# A nanobody against a colicin/pyocin immunity protein

The binder covers a surface of helices and loops where acidic side chains lie beside exposed aromatic rings. That surface belongs to a colicin immunity protein/pyocin immunity protein from Actinomycetes, possibly one domain of it. The binder is a nanobody (VHH), with three binding loops, CDR1 to CDR3.

Target sequence: MGAVQLSRTEAVALVQRIMDADYATEDEADGWLDRLDRALACPSGHVCDLIYWPPERELSADEVVEQAWAYRPIAL

Starting nanobody: QVQLQESGGGLVQAGGSLRLSCTASGRTFSPPVMGWFRQAPGKEREFVATVRMRSGSTDYADSVKGRFTISRDNAKNTVYLQMNSLKPEDTAVYYCAAGGFRLGRTEEDYKYWGQGTQVTVSS

Modelled complex:
Amino acid sequence: MGAVQLSRTEAVALVQRIMDADYATEDEADGWLDRLDRALACPSGHVCDLIYWPPERELSADEVVEQAWAYRPIAL
Amino acid sequence: QVQLQESGGGLVQAGGSLRLSCTASGRTFSPPVMGWFRQAPGKEREFVATVRMRSGSTDYADSVKGRFTISRDNAKNTVYLQMNSLKPEDTAVYYCAAGGFRLGRTEEDYKYWGQGTQVTVSS
Repeated sequence: MGAVQLSRTEAVALVQRIMDADYATEDEADGWLDRLDRALACPSGHVCDLIYWPPERELSADEVVEQAWAYRPIAL
Repeated sequence: QVQLQESGGGLVQAGGSLRLSCTASGRTFSPPVMGWFRQAPGKEREFVATVRMRSGSTDYADSVKGRFTISRDNAKNTVYLQMNSLKPEDTAVYYCAAGGFRLGRTEEDYKYWGQGTQVTVSS
């Protein structure tokens, strides 16, 4: 897959803004989630699931990015 | 583990009312969008209503407009469906659904689903 468009630090900041509801509209937040999914090579909706439907416990923004990164297939 | 739990289903006479509830358990953050679908016997599951949990923006299927009202309580991670002027054709299993930020009318817009609650409207 292609290179990530966001740095790890930028991705964490964006996730934190979503968690803090620091967005003007739901459509804006949806766009940020789409960008995060693409930058972290995740399926559509994956970052949203980690924020709102985590499998075990609620995650920090840093943990969301870390787990989204771990979803990636092993590079060959 | 996070689950959607519906309640409030039952038997009611035509013209009556019921209020359905659905709670997302085990979460601090409300899902961005929650909604209701229903499936009558022998039919495909169909959209009923949806709401954006923060803004409260709503959308309804034409068949229920003016009779059903969707609302939410973000503090309780709960969505409600107030069903008035019920008709026998409203008889179905009603499913709670939760998804991302799109206010969608199709099953593909929703990631998580409850197990359903039966609503039966008698003549």

Residues are numbered sequentially along each chain, without an antibody numbering scheme. Every structure and effect here is computed, by comparing predicted interfaces, and none is measured. Each round mutates the best design so far, called the reference, and is judged against it.

## Round 1: P31→M

Q: Weaker or stronger: the binder with P31→M in CDR1?

A: Neither, by prediction. Proline rests against the target's W53, whereas the longer methionine reaches its Y52. The binder's F29 gains contact with target E58, while its V2 loses W53. These exchanges may roughly cancel, and the starting design remains the reference.

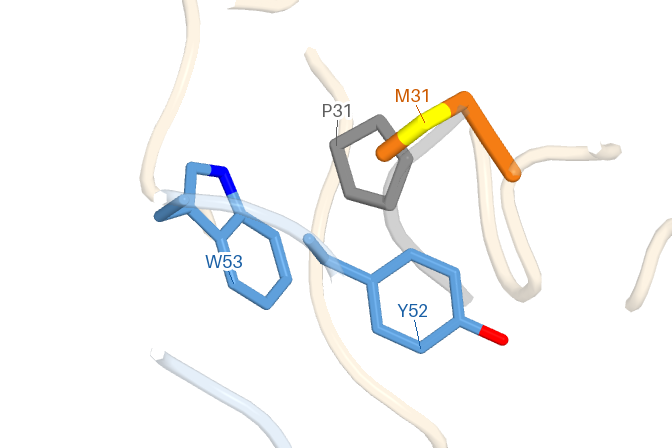
P31→M near target Y52 and W53, with the old side chain gray, the new one orange and target residues blue. Throughout, dashed lines are the polar contacts of just the one model drawn; only those that persist from model to model count as bonds in the text.

## Round 2: P32→T and Y112→L

Q: Would you expect P32→T with Y112→L to help this binder engage the target?

A: No, it should hinder engagement. In the reference, P32 of CDR1 meets the target's Y52, and Y112 of CDR3 meets its W53. Both rings are replaced, and the variant cannot be placed reliably. Either mutation could be responsible, and neither is kept.

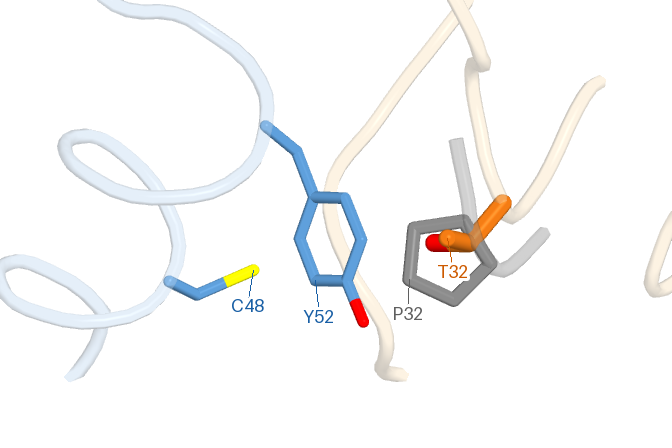
P32→T beside target C48 and Y52.

## Round 3: R27→P and F101→Y

Q: Does the variant with R27→P and F101→Y still hold onto the target as well as before?

A: No, it is predicted to hold on less well. R27 in CDR1 hydrogen-bonds to the backbone of target I51 and Y52, which proline cannot do. F101 in CDR3 nestles among target Y23, E26, A29, D30, L33 and Y52, where an added hydroxyl may fit poorly. With the variant's position uncertain, both explanations are tentative. The pair is dropped.

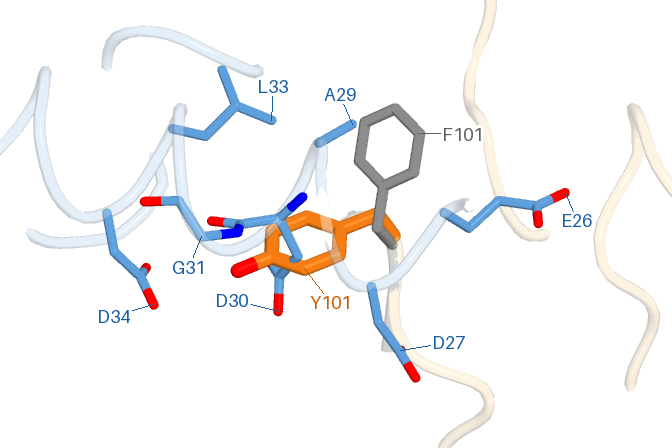
F101→Y laid onto the reference's pose, near target E26, A29, D30 and L33.

## Round 4: P32→A and A98→F

Q: Do P32→A and A98→F weaken the interaction between the binder and the target?

A: Yes, the modelled interaction weakens, and no dependable arrangement emerges. Alanine offers less surface than proline to the target's Y52. In CDR3, A98 already touches the target's W53, so phenylalanine may crowd it. The reference stands.

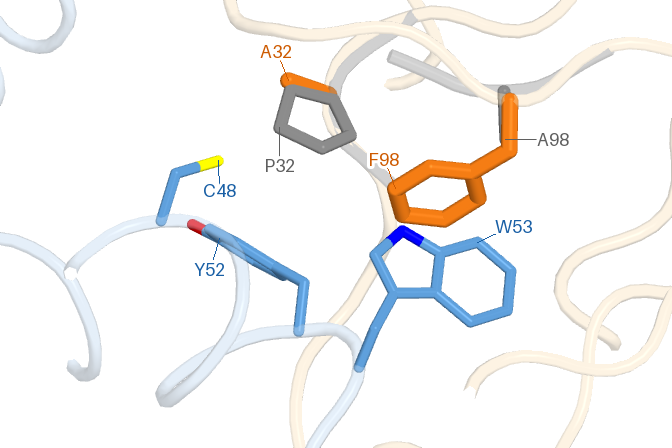
P32→A and A98→F laid onto the reference's pose, with target C48, Y52 and W53.

## Round 5: P31→G and P32→Y

Q: Do P31→G and P32→Y cost us anything in binding to the target?

A: Yes, some predicted binding is lost. These prolines lie against the target's W53 and Y52, respectively. Proline restricts the backbone, so removing both could loosen CDR1, though the variant's placement is too uncertain to show this. Both prolines stay.

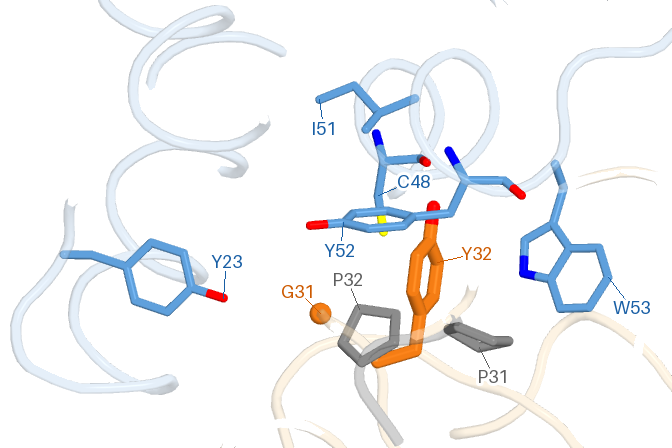
P31→G and P32→Y laid onto the reference's pose, near target I51, Y52 and W53.

## Round 6: T28→N and R102→D

Q: Weaker or stronger: the binder with T28→N and R102→D?

A: Weaker, in the model, with no trustworthy binding position. T28 in CDR1 hydrogen-bonds to target E58 through both backbone and side chain, and R102 in CDR3 forms a salt bridge with target D30. Aspartate would face a like charge, a plausible penalty, but asparagine may contribute too. Neither is adopted.

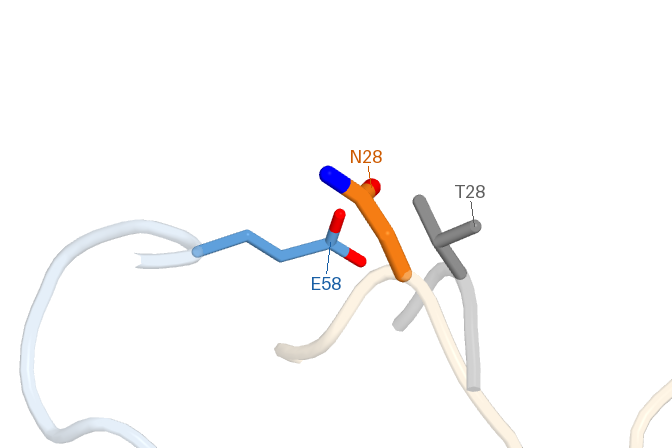
T28→N laid onto the reference's pose, beside target E58.

## Round 7: F101→V

Q: Would you expect F101→V to help this binder engage the target?

A: No, it should hinder engagement, and the model finds no convincing fit. Valine is hydrophobic but short, and probably cannot span the patch between target Y23, L33 and Y52 as the phenyl ring does. This lone mutation ties the loss to position 101, so phenylalanine stays.

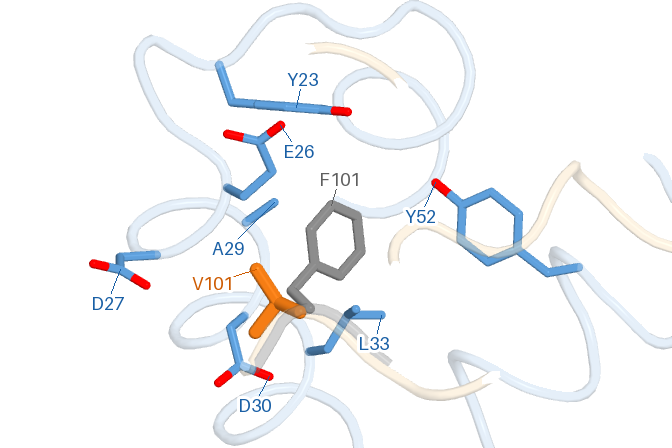
F101→V laid onto the reference's pose, among target Y23, D30, L33 and Y52.

## Round 8: Y112→R

Q: Does the Y112→R variant still hold onto the target as well as before?

A: Yes, and it is predicted to hold on even better. Both side chains lie against the target's W53, so the contacts alone do not explain the gain. Arginine's positive charge may interact favorably with the tryptophan ring and suit this acidic target. The variant becomes the reference.

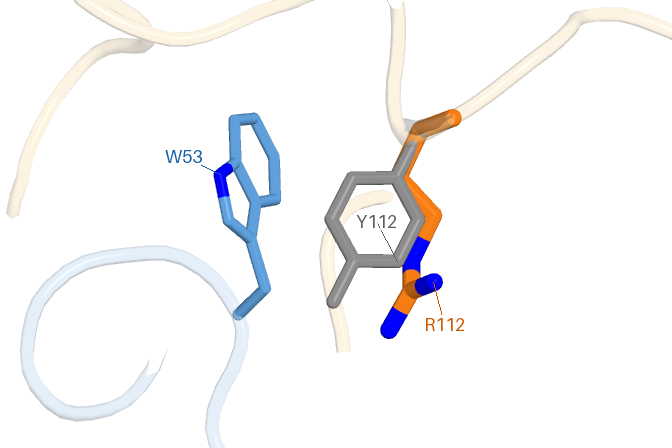
Y112→R beside target W53, with the earlier binder laid onto the variant's pose.

## Round 9: P32→A and K111→N

Q: Do P32→A and K111→N weaken the interaction between the binder and the target?

A: Yes, the predicted interaction weakens sharply. K111 in CDR3 forms a salt bridge with target D49 and touches W53. Asparagine removes that charge, while alanine removes the binder's proline ring beside target Y52. The variant has no reliable placement, and the two effects cannot be separated. Both mutations are set aside.

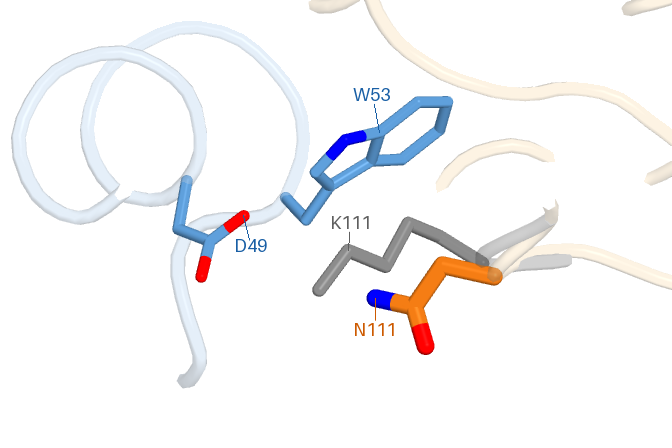
K111→N laid onto the reference's pose, near target D49 and W53.

## Round 10: P32→Y and R112→Y

Q: Do P32→Y and R112→Y cost us anything in binding to the target?

A: Yes, much predicted binding is lost, along with any clear docking position. Restoring tyrosine at 112 undoes the favorable mutation beside target W53, and tyrosine at 32 puts a bulky ring where compact proline meets target Y52. Both may contribute, and the reference is unchanged.

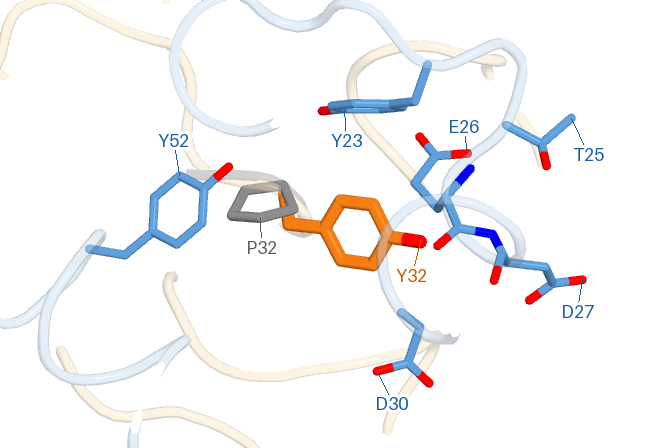
P32→Y laid onto the reference's pose, near target Y23, E26 and Y52.

## Round 11: R54→S and F101→Q

Q: Weaker or stronger: the binder with R54→S and F101→Q?

A: Much weaker, by prediction. R54 in CDR2 leans on target Y23 and hydrogen-bonds to the backbone of A21 and Y23, a reach that serine probably lacks. Glutamine puts a polar group in place of the binder's widely engaged F101 ring. The model cannot position this variant with confidence, and the pair is discarded.

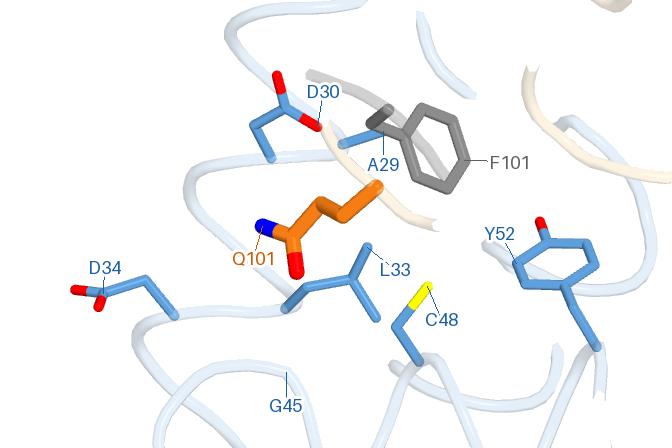
F101→Q near target A29, D30, L33 and Y52.

## Round 12: R27→Q and P31→L

Q: Would you expect R27→Q with P31→L to help this binder engage the target?

A: Yes, it should help. In the reference, R27 hydrogen-bonds to the backbone of target I51 and Y52, touches Y52 and P54, and forms a salt bridge with E58. Glutamine merely grazes E58, while leucine at 31 keeps the contact with target W53.

Elsewhere, the binder's T28 and F29 settle against target E58, and its R102 regains the salt bridge with D30. A readjustment of the loops may outweigh the lost bonds, though neither mutation can be credited alone. Both enter the reference.

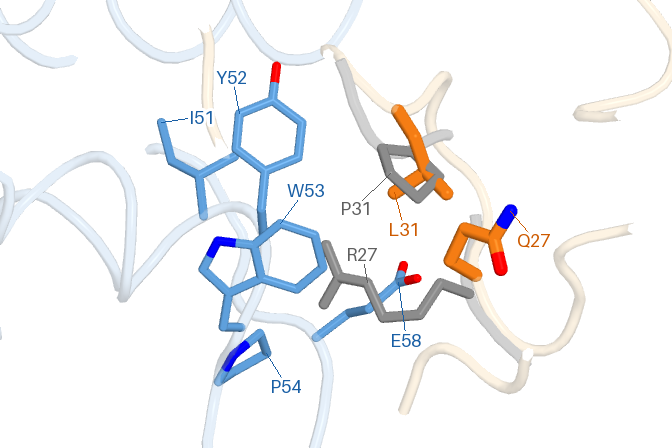
R27→Q and P31→L near target I51, Y52, W53, P54 and E58.

## Round 13: Q27→H and P32→F

Q: Does the variant with Q27→H and P32→F still hold onto the target as well as before?

A: No, its predicted hold is far poorer, and its position is unresolved. The binder's Q27 has only a glancing contact with target E58 to lose. Suspicion therefore leans toward replacing proline beside target Y52, although histidine could be disruptive itself. Neither is retained.

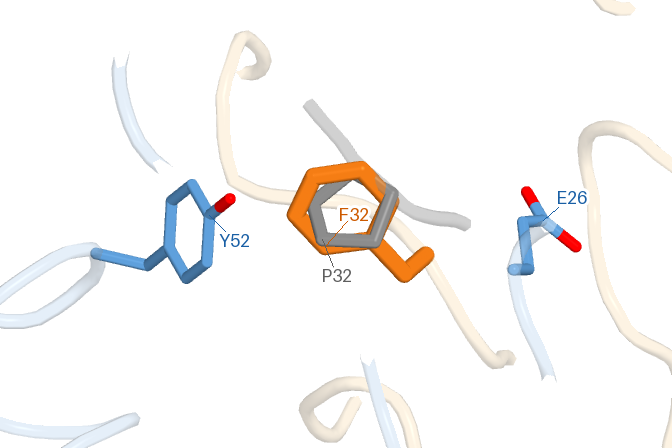
P32→F near target E26 and Y52.

## Round 14: R52→K and R112→F

Q: Do R52→K and R112→F weaken the interaction between the binder and the target?

A: Yes, the modelled interaction weakens greatly. In CDR2, lysine keeps R52's contact with target E26 but loses its salt bridge with D27, so equal charge does not ensure equal bonding. Phenylalanine at 112 leaves target W53 and only brushes Y52, and the binder's V2 and L31 lose W53 too. Losses at both sites probably matter, and both arginines stay.

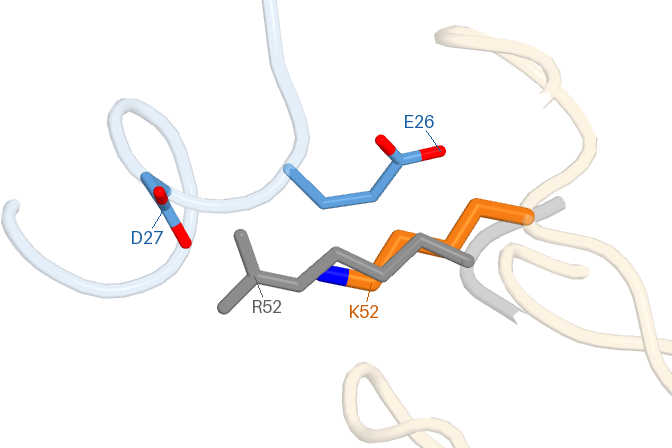
R52→K beside target E26 and D27.

## Round 15: L31→A and P32→I

Q: Do L31→A and P32→I cost us anything in binding to the target?

A: Yes, the predicted loss is large, and no credible arrangement remains. Alanine shortens the side chain facing target W53, while isoleucine replaces the proline against target Y52. Staying hydrophobic is not enough for this pair, perhaps because loop shape matters too. The reference stands.

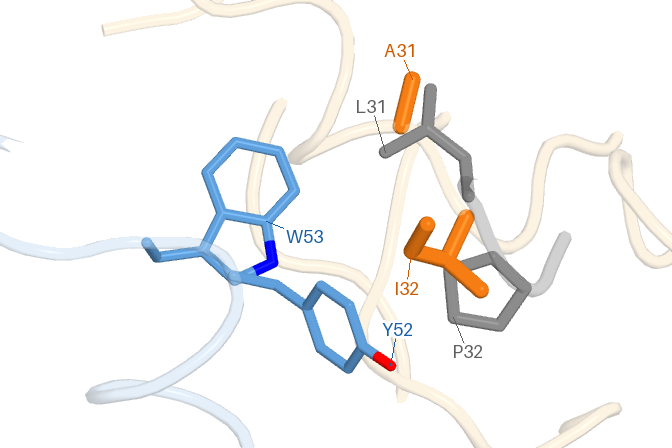
L31→A and P32→I near target Y52 and W53.

## Round 16: F29→L and K111→N

Q: Weaker or stronger: the binder with F29→L and K111→N?

A: Stronger, by prediction. In CDR1, F29 touches target Y52 and E58, whereas leucine sits among M19, I51 and Y52, a more hydrophobic setting. Asparagine at 111 gives up the salt bridge with target D49, but stays against W53 and adds a hydrogen bond to it. The binder's F101 also reaches target I18.

Either mutation could supply the gain, and both join the reference. K111→N is evidently acceptable here, which hints that P32→A drives the loss in round 9, though the backgrounds differ.

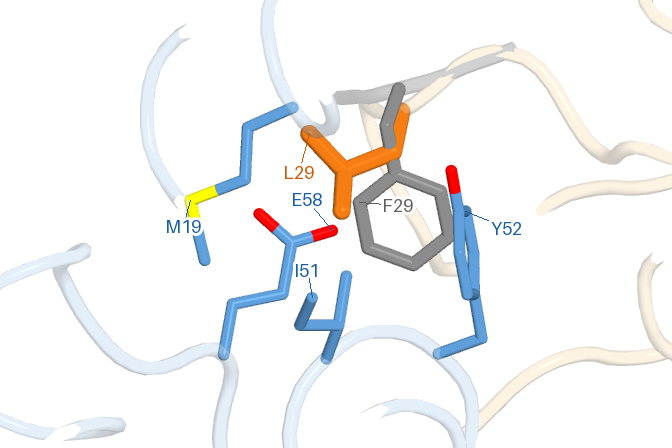
F29→L among target M19, I51, Y52 and E58.

## Round 17: G99→D

Q: Would you expect G99→D to help this binder engage the target?

A: No, it should hinder engagement badly, and the variant cannot be docked reliably. G99 in CDR3 just skims target W53. Aspartate may crowd that ring, bring unwelcome negative charge or disturb a backbone shape that needs glycine. Glycine stays.

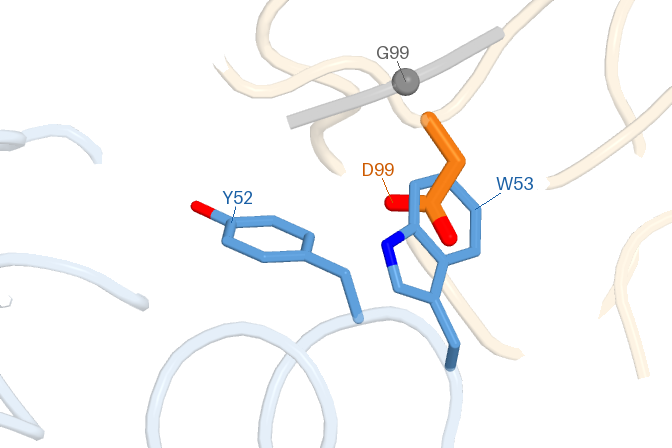
G99→D laid onto the reference's pose, near target Y52 and W53.

## Round 18: F101→V

Q: Does the F101→V variant of the current reference still hold onto the target as well as before?

A: No, it is predicted to hold on less well. This time the new contacts can be seen: valine keeps target D30 and L33 but loses I18, Y23, E26, A29 and Y52. That supports the inference that the site needs the ring's breadth, and F101 is retained.

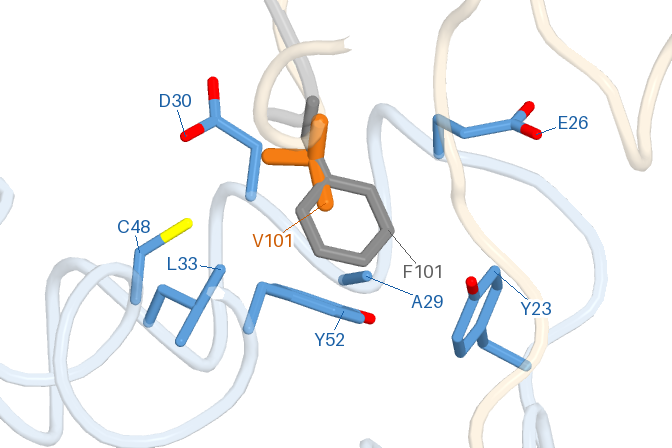
F101→V among target Y23, E26, A29, D30, L33 and Y52.

## Round 19: R112→Y

Q: Does R112→Y weaken the interaction between the binder and the target?

A: Yes, the predicted interaction weakens severely. Arginine lies against target W53, while the tyrosine variant has no dependable placement. Tyrosine does contact W53 in the starting design, so it is not inherently incompatible, and the contacts leave the size of this loss unexplained. Arginine stays.

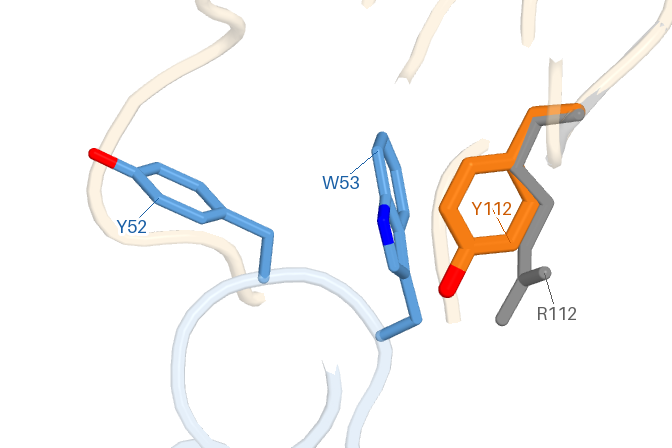
R112→Y laid onto the reference's pose, near target Y52 and W53.

## The resulting design

The best design is the reference from round 16, carrying R27→Q, F29→L, P31→L, K111→N and Y112→R. Its predicted binding is far better than the starting design's, though its modelled interface is only moderately certain.

Final sequence: QVQLQESGGGLVQAGGSLRLSCTASGQTLSLPVMGWFRQAPGKEREFVATVRMRSGSTDYADSVKGRFTISRDNAKNTVYLQMNSLKPEDTAVYYCAAGGFRLGRTEEDYNRWGQGTQVTVSS

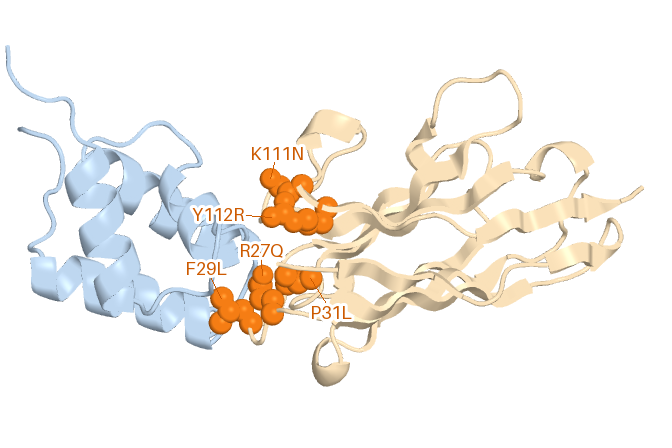
The whole final complex, with the target pale blue, the binder pale orange and side chains that differ from the start as orange spheres.

## What this target wants from a binder

The predictions favor a binder that surrounds the target's Y52 and W53. The binder's L29 and P32 meet Y52, while its V2, L31, N111 and R112 gather around W53. Single mutations give the firmest guidance: arginine over tyrosine at 112, glycine over aspartate at 99, and phenylalanine over valine at 101, where the ring spans a patch including target I18, Y23, L33 and Y52. The two leucines and N111 are supported only as parts of paired mutations.

On the acidic side, the predictions favor keeping the binder's R52 against target D27, R102 against D30, R54 and S55 hydrogen-bonded to E26, and T28 to E58. These preferences rest on modelled contacts and paired mutations. Not every salt bridge is needed, since those from binder positions 27 and 111 disappear in improved designs.

The predictions argue against shrinking the binder's F101, adding negative charge at 99 or probably 102, and placing aromatic rings at 112. They also counsel keeping P32, because every variant that replaces it fares worse, although each carries a second mutation.